A phenylalanine, exposed on a helix among charged neighbours, marked the site on the flagellar biosynthesis regulatory protein FlaF against which a 78-residue minibinder was modelled. All structures and outcomes here were computed rather than measured, with each mutation's effect inferred from the predicted interface.

The target sequence was: MPANPLDAYQEVEKATLTGRELEASVLMRAAMRLAELRNNWDAPGRESELDDALRYNQRIWTVFQAELLDEENPLPEEIKRNLISLSAFVDRRTFDVMAFPDADKLDILISINKNIAAGLRGEAA

The starting binder was: MAEEILEDLKELFERLLDTVPSPDAKAEVKVVAERFMDEFRELARKRAASGSGSLFELTDDFHELFRFAIREIRRLRR

That phenylalanine, FlaF's F95, met I5, L9 and L12 from the binder's first helix and H63 and F66 from its third. Nearby, binder L12, R15 and L16 gathered around target F100. Salt bridges joined binder R15, D60, E64 and R74 to target D96, R59, R55 and E47, respectively. This design served as the first lead, and each variant was made from the lead current at the time.

With D8S/L12R, the binder was predicted to hold the target far less firmly. In the first helix, D8 had rested against target R92, and L12 against target F95, D96 and F100. The variant could not be placed reliably and was dropped. Putting a charge between aromatic rings while removing an acid beside an arginine could have been costly on both counts.

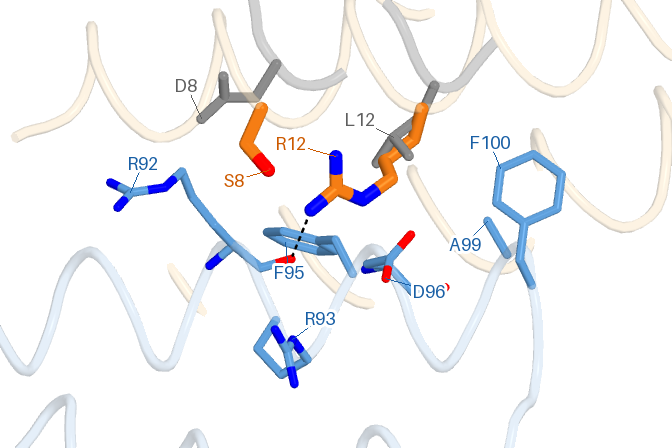
D8S/L12R, with old side chains in gray, new ones in orange, and target R92, R93, F95, D96, A99 and F100 in blue. In every panel, a dashed line is a polar contact in that particular model; the text follows the consensus of the predictions, so the two can differ.

With R15W/F56Q/H63Y in place, predicted binding fell steeply, and the starting design was kept. Binder R15 had paired with target D96, F56 had covered target T62 and V63, and H63 had lain against target Q58, T94 and F95. Tryptophan could not preserve the salt bridge, and glutamine offered less nonpolar surface, but no dependable complex emerged to show which mutation mattered.

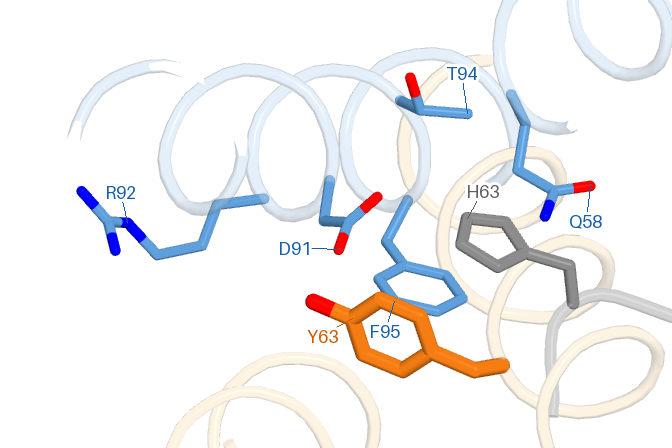
H63Y, laid onto the earlier design's pose, with target Q58, D91, R92, T94 and F95.

The prediction for T59L/H63W/I70V was that it greatly weakened binding. All three mutations lay in the third helix, where T59 had touched target T62, H63 had sat beside target F95, and I70 had met target A99. The variant found no convincing placement and was discarded. Tryptophan may have been too bulky, although its effect could not be separated from the others.

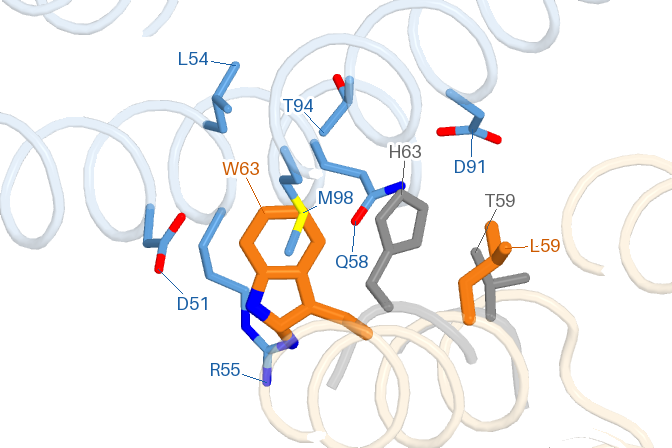
H63W and T59L, with target D51, L54, R55, Q58, D91, T94 and M98.

Between the current lead and the R15F/F62L variant, the better predicted binder was the lead, by a wide margin. Binder F62 had only grazed target F95, whereas R15 had both paired with target D96 and leaned on F100. The new arrangement was uncertain, but a plausible reading was that a ring near F100 could not make up for the lost charge pair.

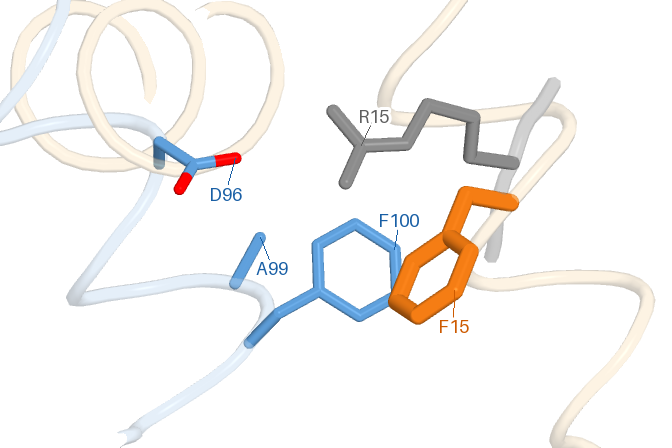
R15F, superimposed on the earlier design's pose, with target D96, A99 and F100.

For the I5L/H63F variant, the modelled interface bound better. Binder F63 kept the histidine's contacts with target Q58, T94 and F95 and added D91 and M98. L5 made lighter contact with target F95 than isoleucine had, while binder D8 gained a salt bridge to target R92. Broader packing by the nonpolar ring seemed the likeliest benefit, though neither mutation was tested alone. Both were carried forward in the new lead.

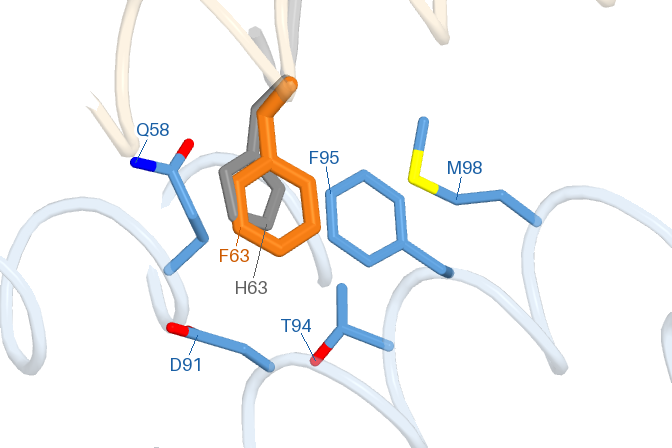
H63F, with target Q58, D91, T94, F95 and M98.

With F63K/F66V, the binder was expected to hold the target about as firmly as before. Binder K63 still lay along target Q58 and F95, and it formed hydrogen bonds to T62 and Q65 and a salt bridge to D91. The smaller V66 retained target F95 but gave up M98 and A99. Lysine combines a hydrocarbon stem with a charged tip, so new polar bonds may have offset the lost packing. The current lead was retained.

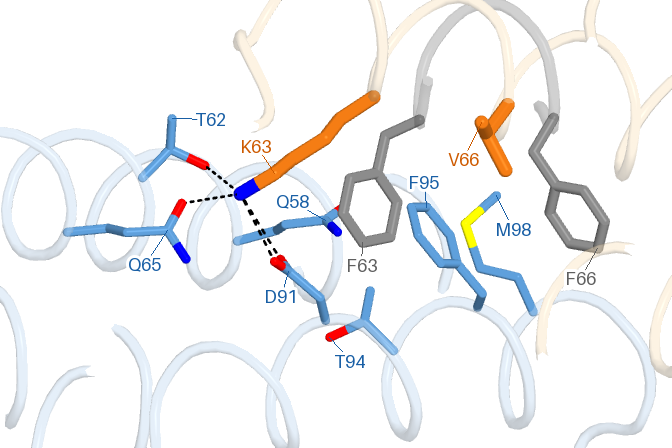
F63K/F66V, with target Q58, T62, Q65, D91, T94, F95 and M98.

With L16M/T19Y in place, computed binding dropped sharply. In the binder's first helix, L16 had pressed against target F100, which T19 only brushed. A more flexible chain and a large ring may have fitted poorly around that phenylalanine, but without a trustworthy structure the cause remained open. Neither mutation was kept.

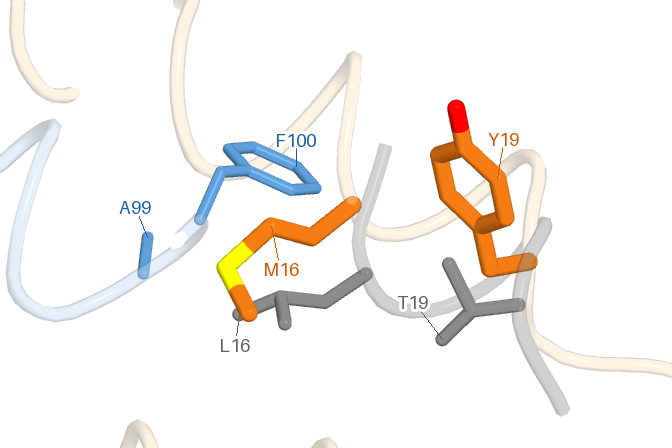
L16M/T19Y, with target A99 and F100.

L12Y/F66P was predicted to weaken binding severely and was set aside. Binder L12 had contacted target F95 and D96, while F66 had spanned target F95, M98 and A99. No settled binding mode remained. Proline lacks the backbone hydrogen needed for helical hydrogen bonding, so it may have distorted the third helix as well as removing a ring; tyrosine may have added crowding.

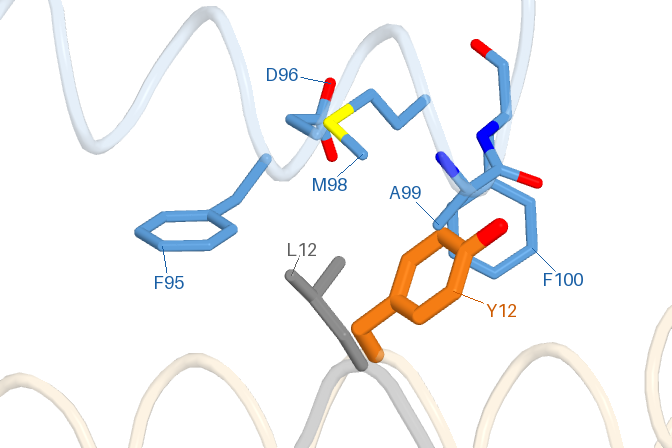
L12Y, laid onto the earlier design's pose, with target F95, D96, M98, A99 and F100.

Of the current lead and the M1V/L5R/F63W variant, the lead was by far the better binder in the predictions. Binder M1 had no steady partner, L5 had skimmed target F95, and F63 had nestled among target Q58, D91, T94, F95 and M98. The variant's position was unresolved. This second setback involving W63 suggested a size limit, though arginine near the target's F95 could also have been responsible.

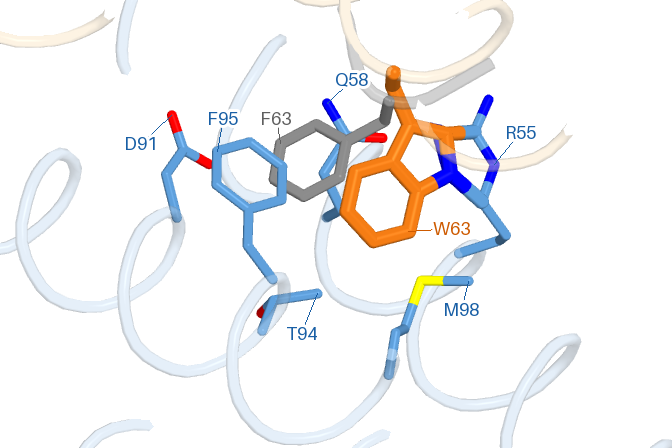
F63W, with target R55, Q58, D91, T94, F95 and M98.

For the R15F/F56R/D60E variant, the interface was computed to bind far worse, leaving the lead unchanged. Binder R15 had bridged to target D96, F56 had lightly touched target T62, Q65 and D91, and D60 had bonded to target Q58 and R59. New contacts could not be assigned. Possible costs included the missing D96 pair, an added positive charge near target R59, and an acid of the wrong length.

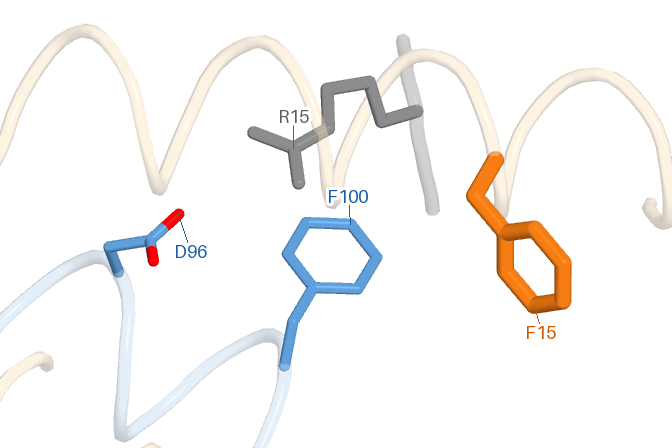
R15F, superimposed on the earlier design's pose, with target D96 and F100.

With S54D/F63A, the modelled binder held the target much less firmly. Binder S54, in a loop, had scarcely reached target L69, and aspartate there found no steady partner. A63 made only glancing contact with target Q58, F95 and M98, where phenylalanine had packed broadly. Loss of the ring was the likelier cause, since alanine, unlike lysine, offered no polar bonds in exchange. The variant was dropped.

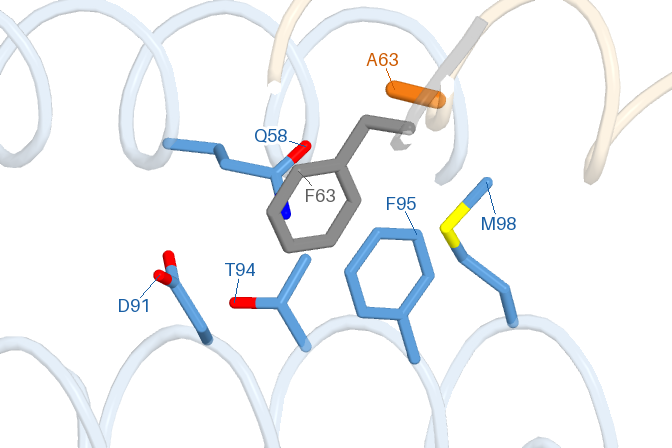
F63A, with target Q58, D91, T94, F95 and M98.

With F56L/T59L/R67K in place, predicted binding rose, and this variant became the current lead. Two marginal contacts on the third helix grew closer: L56 settled against target R59 and T62, and L59 against T62, which binder L55 now met too. K67 still touched target D51, losing the arginine's salt bridge but also its closeness to the like-charged target R55. Better packing and less repulsion may both have helped. T59L, part of an earlier losing variant, was evidently acceptable in this setting.

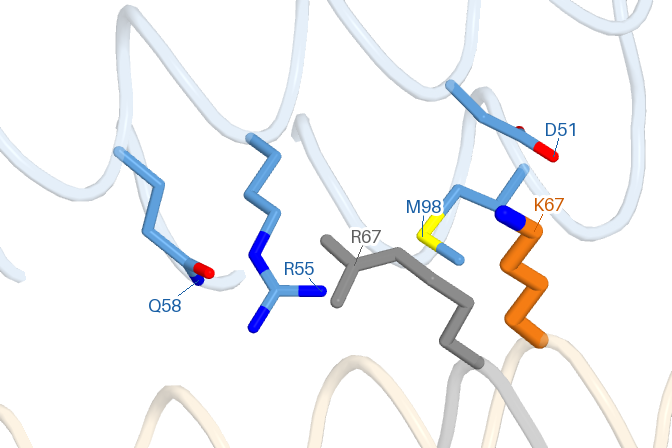
R67K, with target D51, R55, Q58 and M98.

The expectation for A2Y/R77A was that it strengthened binding, and both mutations were carried forward. These positions, near opposite ends of the binder chain, made no lasting contact with FlaF before or after. Binder K67 gained a salt bridge to target D51, but the contacts offered no direct explanation for the improvement.

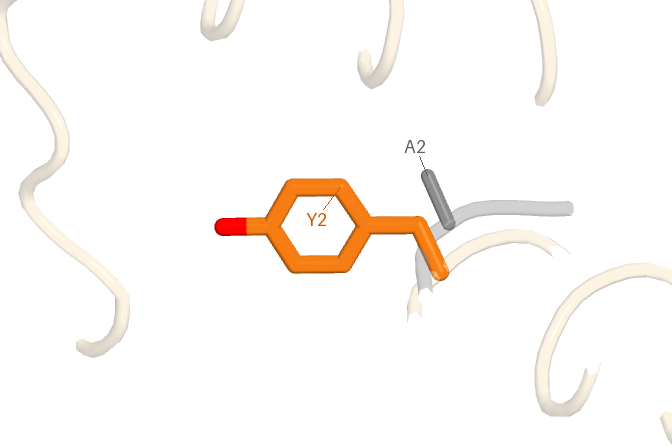
A2Y, with no target residue close enough to be drawn.

Between the current lead and the R15V/L16Y variant, predicted binding strongly favored the lead. Binder R15 had engaged target D96 and F100, and L16 had covered target A99 and F100. The variant had no well-defined pose. Every replacement of R15 had now accompanied a large loss, suggesting that its contacts outweighed repulsion from nearby target K105, although it was never mutated alone.

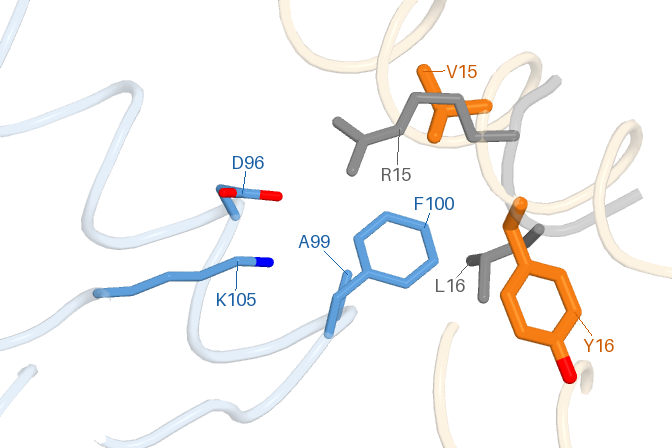
R15V/L16Y, with target D96, A99, F100 and K105.

For the L5H/F66K variant, the modelled interface bound worse, so the lead stood. Binder L5 had lain against target F95, whereas H5 merely grazed D91. K66 kept contact with target F95 and paired with D91 but left M98 and A99. Binder D8 also lost its bridge to target R92, and L9 its contact with F95. The new charge pair apparently did not repay these losses.

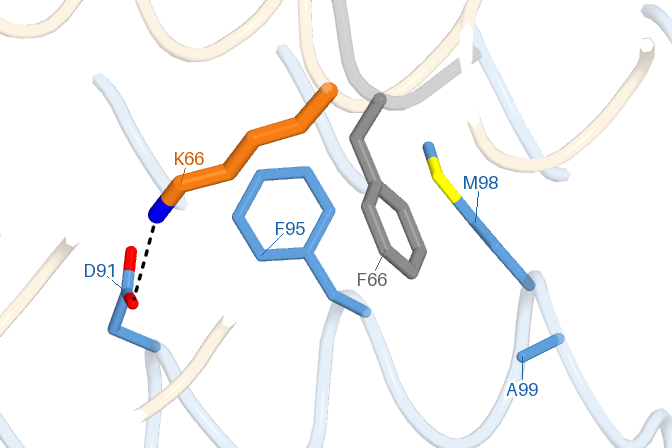
F66K, with target D91, F95, M98 and A99.

With F63H/K67R, which restored two starting residues, the binder was predicted to hold the target less firmly. In the current lead, F63 had come to lie among target D51, L54, R55, T94 and M98. H63 hydrogen-bonded to target D51 and Q58 but lost T94, while R67 kept the bridge to D51 without the lysine's packing. Polar groups must shed water to bond at an interface, which may have limited their return here. The reversions were not adopted.

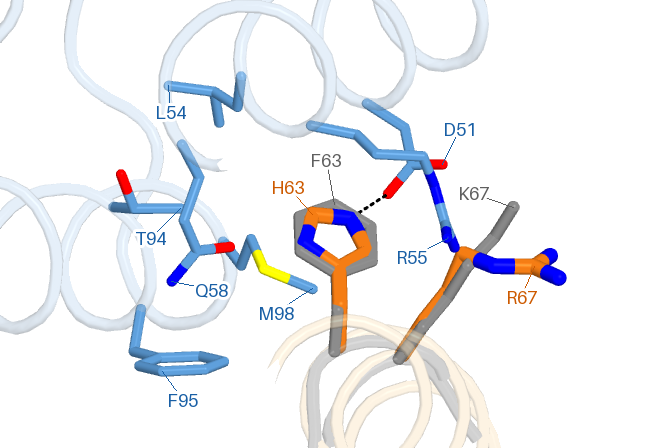
F63H/K67R, with target D51, L54, R55, Q58, T94, F95 and M98.

The best design overall thus carried A2Y/I5L/F56L/T59L/H63F/R67K/R77A. It was predicted to bind far better than the starting design, through a confidently modelled interface.

Its sequence was: MYEELLEDLKELFERLLDTVPSPDAKAEVKVVAERFMDEFRELARKRAASGSGSLLELLDDFFELFKFAIREIRRLAR

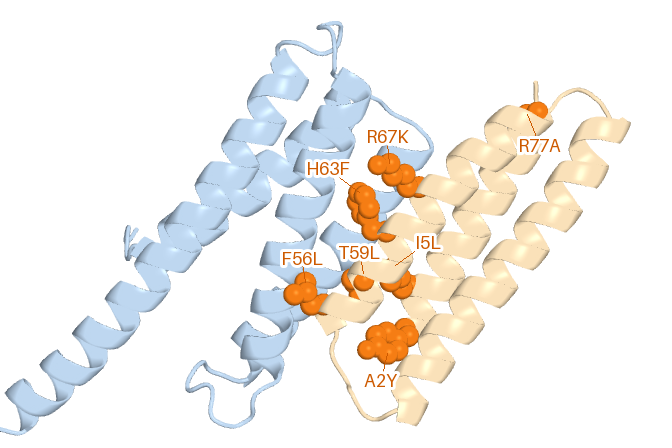
The final complex, with FlaF in pale blue, the binder in pale orange, and side chains that differ from the start as orange spheres.

Taken together, the predictions favored a nonpolar cover over the target's F95, M98, A99 and F100, supplied by binder leucines 5, 9, 12 and 16 with F66 and I70. Leucines around binder positions 55 to 59 suited the surface near target T62. At binder position 63 they favored phenylalanine: a variant with lysine and V66 drew level, but those with histidine did worse, and those with alanine, tyrosine or tryptophan far worse.

Around this core they favored complementary charges, with binder D8 facing target R92, R15 facing D96, D60 facing R55 and R59, E64 facing R55, and K67 facing D51. Binder R74 added hydrogen bonds to the target backbone at M98 and A99. Because mutations always came in groups, each preference remained an inference. On that evidence, the changes to avoid in the binder were removing R15, replacing L12 or L16, putting polar residues at position 5, placing proline or lysine at 66, and making residue 63 either very small or larger than phenylalanine.